The binder covers a mostly helical surface on a HAD family hydrolase, where alanines and larger nonpolar side chains lie among polar and charged ones. The binder is a 93-residue miniprotein that meets this surface chiefly with its first and fifth helices. All structures and binding changes here come from computation, not from experimental observation.

Target sequence: MELHGNRHTGAGPCCPGARAAGPRSDLSPSPHALSLDVWGTLIGSDPAFKPARNELLRAEFAPGVTPAQFDTALRGADRAADETCMTTGLDVGFDARVCLALQRLAVRSDTVPDRSAQLMARQTTLAMAHPPRPLAPELPTLVAAAARRMPIVLTSNTGMLPGVLMRDLLRLAGFDVDDLAMVFSNEVGAAKPAREIFDIAVRAVGVPAAQVLHVGDNPVADVQGGADAGLQTLLVAPDGMALAARLREIIAG

Starting binder sequence: MNQEVLDAFSEFGVIVAENLSDEQVEEVIEAVEKGKLDKEFLKKIFKGSKKGKVTKENIDKFAELFKDLEPKLVRTVKTQLKLILFMRKQKKK

A model of the two together, with the target as the first chain:
């Protein structure tokens, strides 16, 4: 009954006497498959994207509100939606997040569903103009090389950008997405840290959960969620460096 | 990507979202996949459309845009069209 019921805390690798998530990976069982978080682990935002996307939405729904007020409301809506995802395990997508932002501004939100298709079409072209970038330039090459050694699944909580779009954006960032399994919360209806999304990811790589290493930047969604689902976990800073180092170890054998 | 190309894709996506049924959007996706999104097809699919900038000039512009699309742009247009269908499906709940 030793470690199967014991969960590594989300407090990070420096907890007293705990196994560190530092550079000594030889203290953990070697994984047979990887589950990789996306935002904050593989890629980060282009700084021009969110201002352009927010202005698109402001002009459409709340032209009497300043850009700064709209930015604040949407950030608050995103935080509330992310908290809902983490506490309920349910996905909260584009329409719901826009509605929450408008409600925070006391602006009518009942027209959002009627406009969302054309707005998503416009958001798609904005995202293509300001695509996300790998957190470290070598990550696309390293992920492709590691995928030749073991199965890899991308396991992502989505928000304003659904999985269909994210596949294209990952391709633009240089990742060879056609050879990777991908699990997006908006597509499967379950969000990290819920067990269901990790179970789906484990099935996608086809090995027992205990042989899958989940790598992510969020102590609750990635580390606690992965551990609760029986996966090995690695917490990384959102700079790509620890993931790149681990991928090099895997490639080297 | 050229900003003029991005603007044209955005205009196309809006006109599609405002005027075409789900069945018609599926026809456009199929035509993009087969490389058959030409002027005659665009005139036919937008026949009777009333909203936005459905004009002869725009139809000609879109036909020229789609004439020699690079494969990654084909995927991008398909993604845009699939997202229109996805958002409409969410609304029906």
């Amino acid at each position: 009954m030793e470690l199967h019921g014991n969960r590594h805390t989300g407090a990070g690798p420096c907890c007293p006497g705990a196994r560190a998530a530092g550079p000594r990976s030889d203290l953990s069982p070697s994984p047979h498959a990887l589950s990789l978080d996306v935002w904050g682990t593989l890629i980060g935002s282009d700084p021009a994207f969110k201002p352009a996307r927010n202005e698109l939405l402001r002009a459409e729904f709340a032209p009497g509100v300043t850009p700064a007020q709209f930015d604040t409301a949407l950030r608050g809506a995103d935080r509330a939606a992310d908290e809902t995802c983490m506490t309920t395990g349910l996905d909260v997508g584009f329409d719901a997040r826009v509605c929450l932002a408008l409600q925070r501004l006391a602006v009518r939100s009942d027209t959002v569903p009627d406009r969302s298709a054309q707005l998503m079409a416009r958001q798609t072209t904005l995202a293509m103009a300001h695509p996300p970038r790998p957190l470290a330039p070598e990550l696309p090459t390293l992920v492709a090389a590691a995928a030749r050694r073991m199965p890899i699944v991308l396991t992502s909580n989505t928000g304003m950008l659904p999985g269909v779009l994210m596949r294209d954006l990952l391709r633009l960032a240089g990742f060879d997405v056609d050879d990777l399994a991908m699990v997006f919360s908006n597509e499967v209806g379950a969000a990290k840290p819920a067990r269901e999304i990790f179970d789906i990811a484990v099935r996608a790589v086809g090995v027992p959960a205990a042989q899958v290493l989940h790598v992510g930047d969020n102590p609750v969604a990635d580390v606690q969620g992965g551990a609760d689902a029986g996966l090995q976990t690695l917490l990384v800073a959102p700079d790509g460096m620890a993931l790149a180092a681990r991928l090099r170890e895997i490639i080297a054998g | 990507m050229n900003q003029e190309v991005l603007d044209a894709f955005s205009e196309f996506g809006v006109i599609v979202a405002e005027n075409l049924s789900d069945e018609q959007v599926e026809e456009v996706i199929e035509a993009v996949e087969k490389g058959k999104l030409d002027k005659e097809f665009l005139k036919k699919i937008f026949k009777g459309s009333k909203k936005g900038k459905v004009t002869k000039e725009n139809i000609d512009k879109f036909a020229e845009l789609f004439k020699d699309l690079e494969p990654k742009l084909v995927r991008t247009v398909k993604t845009q069209l699939k997202l229109i269908l996805f958002m409409r499906k969410q609304k029906k709940k």

Each step edits the baseline, the best design so far. Residues mentioned with numbers up to 93 belong to the binder, and those from Phe94 onward belong to the target.

## Step 1

What does Q80E+L83V+F86M+M87A do in the fifth helix?

The combination is predicted to impair binding. Glu80 lacks the hydrogen bond Gln80 makes to the target's Ala121 backbone. Val83 loses Val164 and Leu165, and Ala87 keeps only Ala117, although Met86 adds Met120. The thinner packing may be responsible, but no single edit can be blamed.

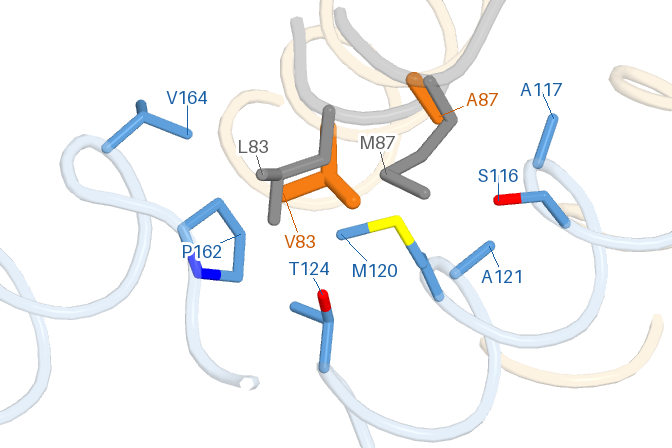
L83V and M87A near the target's Ala117, Met120 and Pro162, with old side chains gray, new ones orange and target residues blue. Only one of the repeated predictions is pictured each time, with dashes for its possible hydrogen bonds; a bond that most other predictions lack is treated as absent in the text.

## Step 2

How does M87Q fare alone?

The calculation strongly disfavors it. Met87 lies against the target's Phe94, Ser116, Ala117 and Met120. Gln87 gains a hydrogen bond to Asp95 but loses Phe94. In this setting, the bond apparently does not repay the lost nonpolar contact.

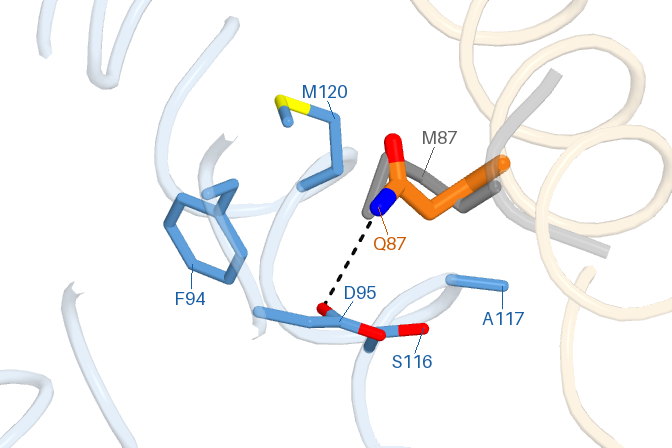
M87Q with the target's Phe94, Asp95 and Met120.

## Step 3

What follows from A17L in the first helix?

A large loss of binding is predicted. Ala17 sits against the target's Ala117 and Gln118, and with leucine the model cannot place the binder reliably. The helices may approach too closely here for a larger side chain.

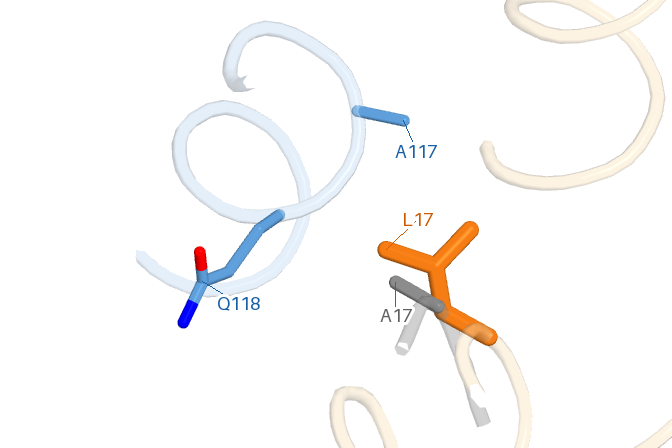
A17L beside the target's Ala117 and Gln118.

## Step 4

What is the effect of K72E in the fifth helix?

It is computed to be favorable. Lys72 has no steady partner, whereas Glu72 rests against the target's Leu172. The charge reversal may also help, since the binder's Arg75 lies close to the target's like-charged Arg171. K72E joins the baseline.

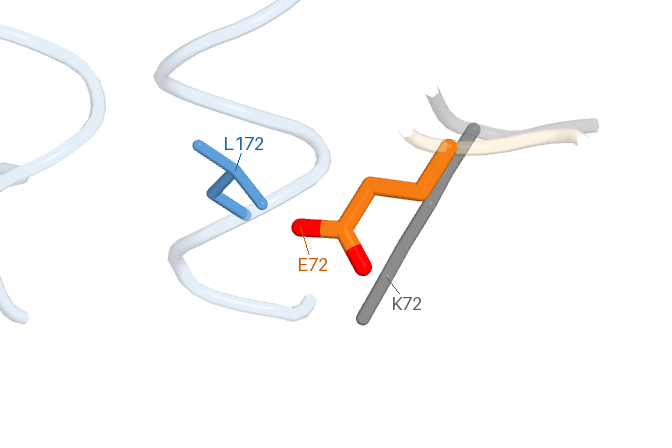
K72E beside the target's Leu172.

## Step 5

How does V14E+L83F+F86K+R88M compare?

This set is strongly disfavored by the calculation, and no dependable complex emerges. In the baseline, Val14 meets the target's Gln118 and Arg122, Leu83 sits among Met120, Thr124, Pro162, Val164 and Leu165, Phe86 covers Pro162, and Arg88 grazes Ala117. Crowding at 83 or new charges at packed positions could each contribute.

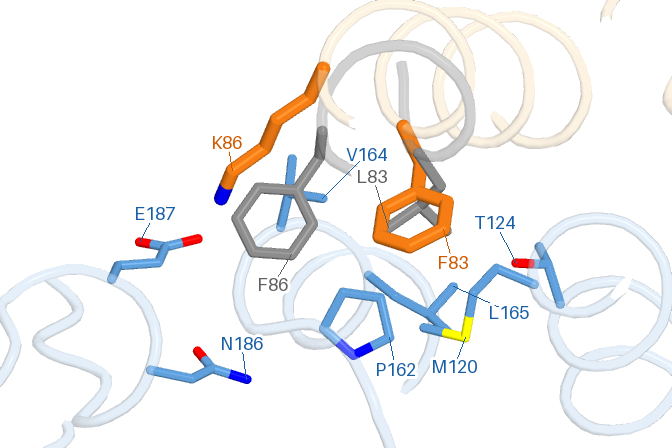
L83F and F86K near the target's Met120, Pro162 and Val164.

## Step 6

What happens with M87S?

Binding is predicted to be impaired. Serine keeps the target's Ser116 and Ala117 but no longer reaches Phe94 or Met120, which suggests that this site rewards length. The binder's Ile84 gains contact with Ala117, apparently without making up the difference.

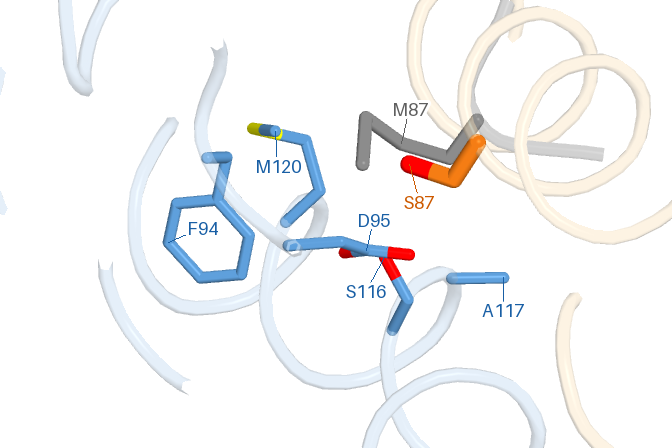
M87S with the target's Phe94, Ser116, Ala117 and Met120.

## Step 7

Where does G13S+E72I+L83Q+K91R lead?

It is computed to be highly unfavorable, and the binder's placement becomes uncertain. The edits add bulk near the target's Ala121, remove the charge at 72, put an amide in the largely nonpolar site at 83, and replace the loop lysine that pairs with Asp114. Their effects cannot be separated.

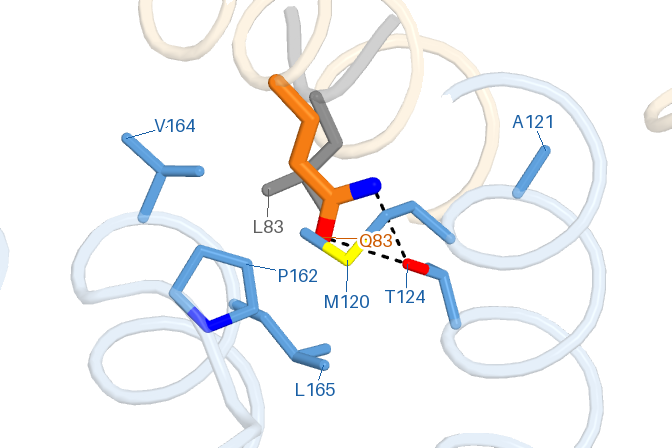
L83Q among the target's Met120, Pro162, Val164 and Leu165.

## Step 8

What does L83I change?

It is predicted to impair binding greatly. Isoleucine touches the same target residues as leucine, while the binder's Arg75 gains Asp168 and Lys91 loses its salt bridge to Asp114. The local contacts do not explain the result, though branching close to the backbone may fit poorly here.

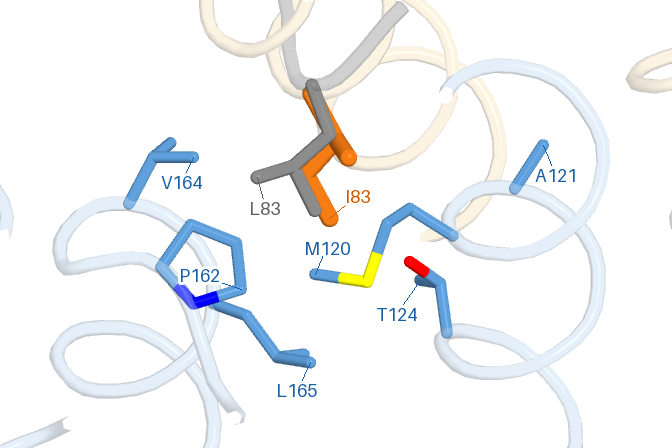
L83I among the target's Met120, Thr124, Pro162, Val164 and Leu165.

## Step 9

How does the first helix respond to S10Y?

The edit is computed to be very unfavorable. Ser10 lies against the target's Thr125, and the tyrosine variant yields no trustworthy arrangement. An aromatic ring may be too large for the gap.

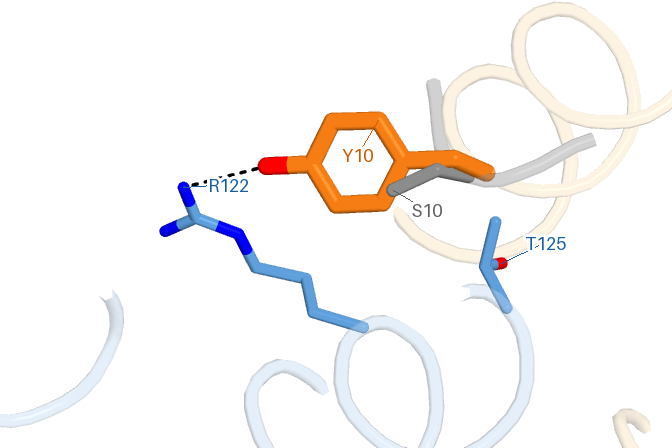
S10Y near the target's Arg122 and Thr125.

## Step 10

What comes of S10D+A17V+Q80L+K82L?

The calculation disfavors it by a wide margin. Asp10 gains a salt bridge to the target's Arg122 and a hydrogen bond to Thr125. However, Leu80 loses the backbone bond to Ala121, Leu82 only brushes Val164, and Val17 adds bulk against Ala117 and Gln118. New polar contacts alone do not guarantee a predicted gain.

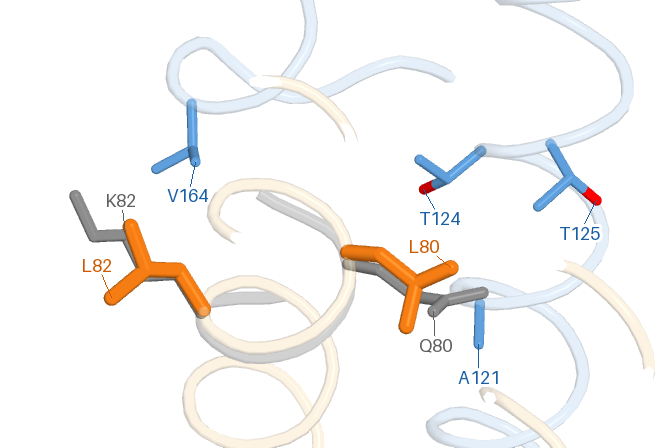
Q80L and K82L near the target's Ala121 and Val164.

## Step 11

What is the result of L83A?

It is predicted to improve binding. Alanine only skims the target residues around it and loses Leu165. Elsewhere, the binder's Arg75 gains Asp168, Thr79 gains Met128 and Phe86 gains Asn186. A smaller side chain plausibly lets the whole helix settle more comfortably. L83A is carried forward.

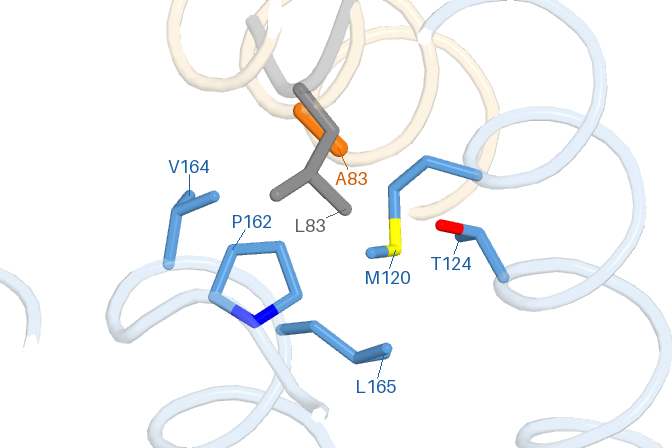
L83A with the target's Met120, Thr124, Pro162, Val164 and Leu165.

## Step 12

What does T76M do in the fifth helix?

Predicted binding is essentially unchanged. Threonine and methionine both rest on the target's Met128, and the longer side chain finds no new partner. The baseline keeps Thr76.

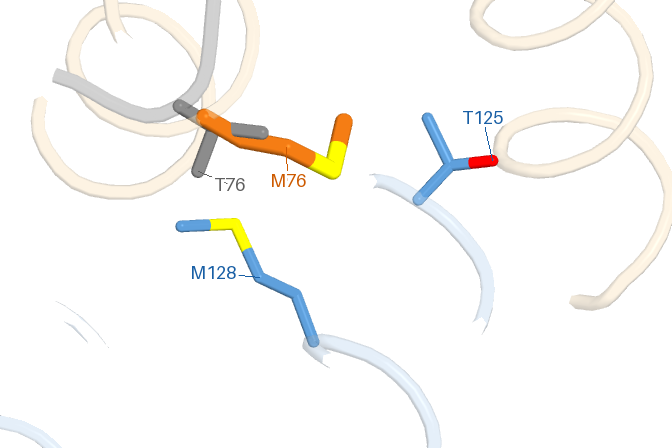
T76M near the target's Thr125 and Met128.

## Step 13

How does A17L fare on the present baseline?

It is again strongly disfavored by the calculation. This time Leu17 is modelled against the target's Ala117 and Gln118. The binder's Ser10 trades packing for a hydrogen bond at Thr125, and Thr79 loses Met128. These distant changes suggest that the extra bulk shifts the binder.

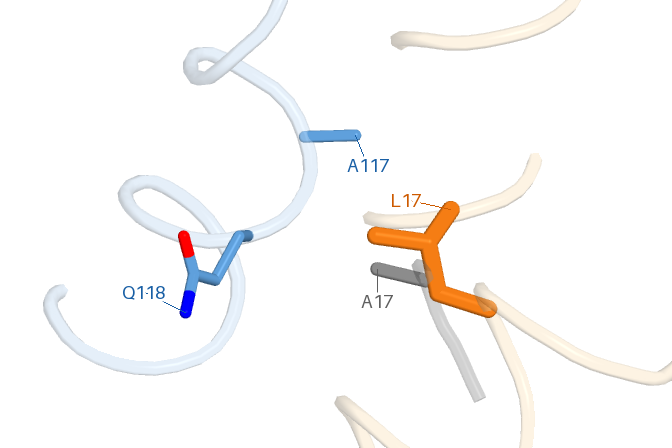
A17L with the target's Ala117 and Gln118.

## Step 14

What happens with Q3M+T79Q+A83L+I84M?

Binding is predicted to be severely impaired, with no reliable complex to inspect. The set restores bulk at 83 and replaces Thr79, which hydrogen-bonds to the target's Asp168 and contacts Met128, Val164 and Leu165. Either could matter, as could the methionines replacing Gln3 near Ala129 and Ile84 against Ala121.

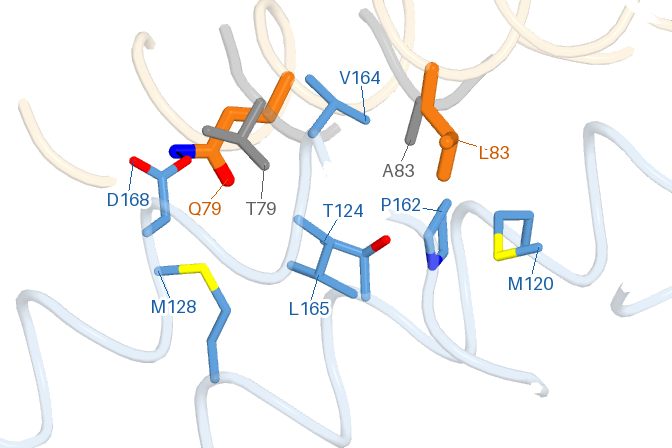
T79Q and A83L near the target's Val164, Leu165 and Asp168.

## Step 15

How does L6F+Q80I+F86W+M87Q compare?

The calculation favors it, and all four edits enter the baseline. Phe6 extends from the target's Ala129 to Thr125 and Met128. Ile80 gives up the backbone bond to Ala121 but adds packing against Thr124 and Thr125. Trp86 keeps Pro162 and Asn186, and Glu72 now forms a salt bridge with Arg171.

Unlike in step 2, Gln87 bonds to Asp95 while retaining Phe94. Its value may depend on its surroundings, or the other edits may offset a cost. The credit belongs to the set.

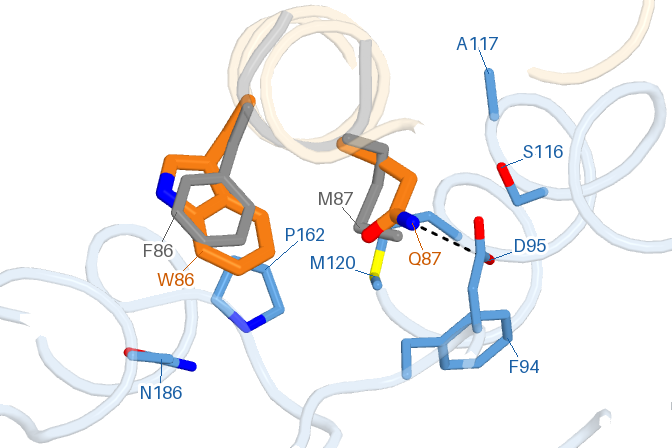
M87Q and F86W near the target's Phe94, Asp95, Pro162 and Asn186.

## Step 16

What follows from F6H+R75Q+I84V+Q87R?

The set is computed to be strongly unfavorable. Arg87 forms a salt bridge with the target's Asp95 but loses Phe94. Gln75 removes the like-charge pairing with Arg171 and bonds to Asp168, yet Glu72 loses its salt bridge. His6 keeps only Thr125, while Val84 still meets Ala121. The losses seem to outweigh the new polar contacts.

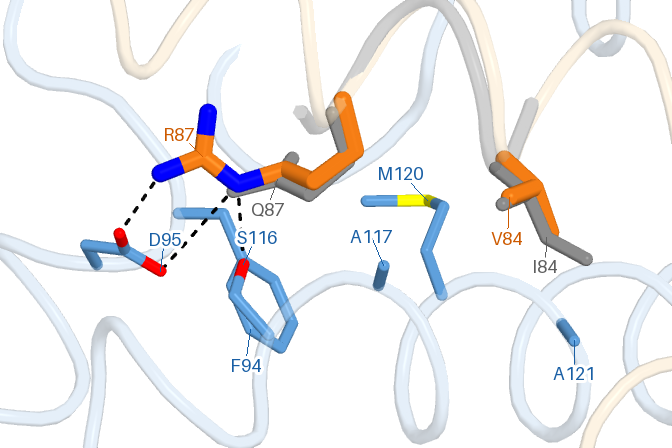
Q87R and I84V near the target's Phe94, Asp95 and Ala121.

## Step 17

What is the effect of Q87G?

It is predicted to impair binding. Glycine loses the target's Phe94, Ala117 and Asp95, and only grazes Ser116 and Met120. The binder's Ile84 and Trp86 gain contacts nearby, but the Glu72 salt bridge and some packing by Ile80 and Ala83 disappear. Glutamine appears useful here, although glycine may also destabilize the helix.

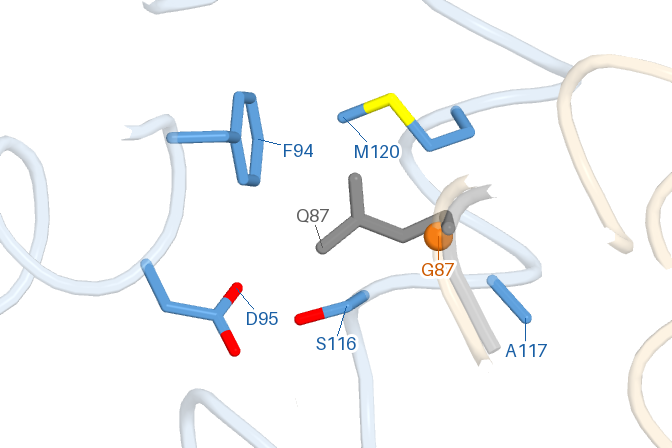
Q87G with the target's Phe94, Asp95, Ser116 and Met120.

## What the target wants

The best design comes from step 15 and carries L6F+K72E+Q80I+L83A+F86W+M87Q. It is predicted to bind far better than the starting design, with a confidently modelled interface.

Final binder sequence: MNQEVFDAFSEFGVIVAENLSDEQVEEVIEAVEKGKLDKEFLKKIFKGSKKGKVTKENIDKFAELFKDLEPELVRTVKTILKAILWQRKQKKK

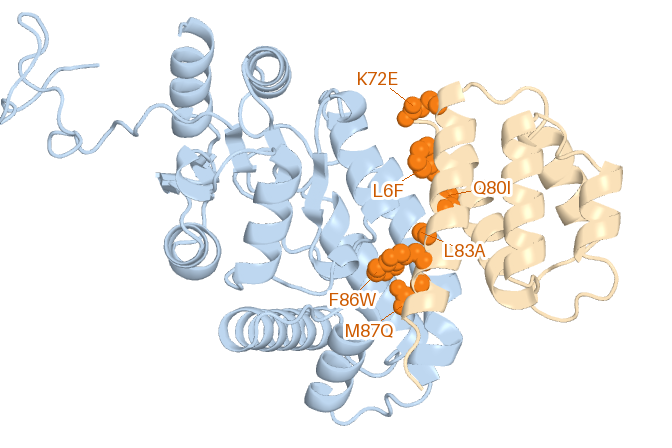
The whole final complex, with the target pale blue, the binder pale orange and side chains that differ from the start as orange spheres.

The predictions favor small side chains where the binder seems to approach closely: Ala17 against the target's Ala117 and Gln118, Ser10 against Thr125, and Ala83 beside Thr124. They favor glutamate over lysine at 72, near Arg171. Position 87 does best with a long side chain that reaches Phe94 and Met120: methionine at first, or glutamine in the final setting, where it also bonds to Asp95.

Phe6, Ile80 and Trp86 supply broad nonpolar surfaces, though they are supported only as part of a group. Val14, Thr79 and Ile84 hold their contacts in the best design, with Thr79 bonding to Asp168, but none is tested alone. Position 76 accepts threonine or methionine.

The predictions argue against bulk at 10, 17 and 83, against a very short residue at 87, and against counting on a new salt bridge to compensate for lost packing.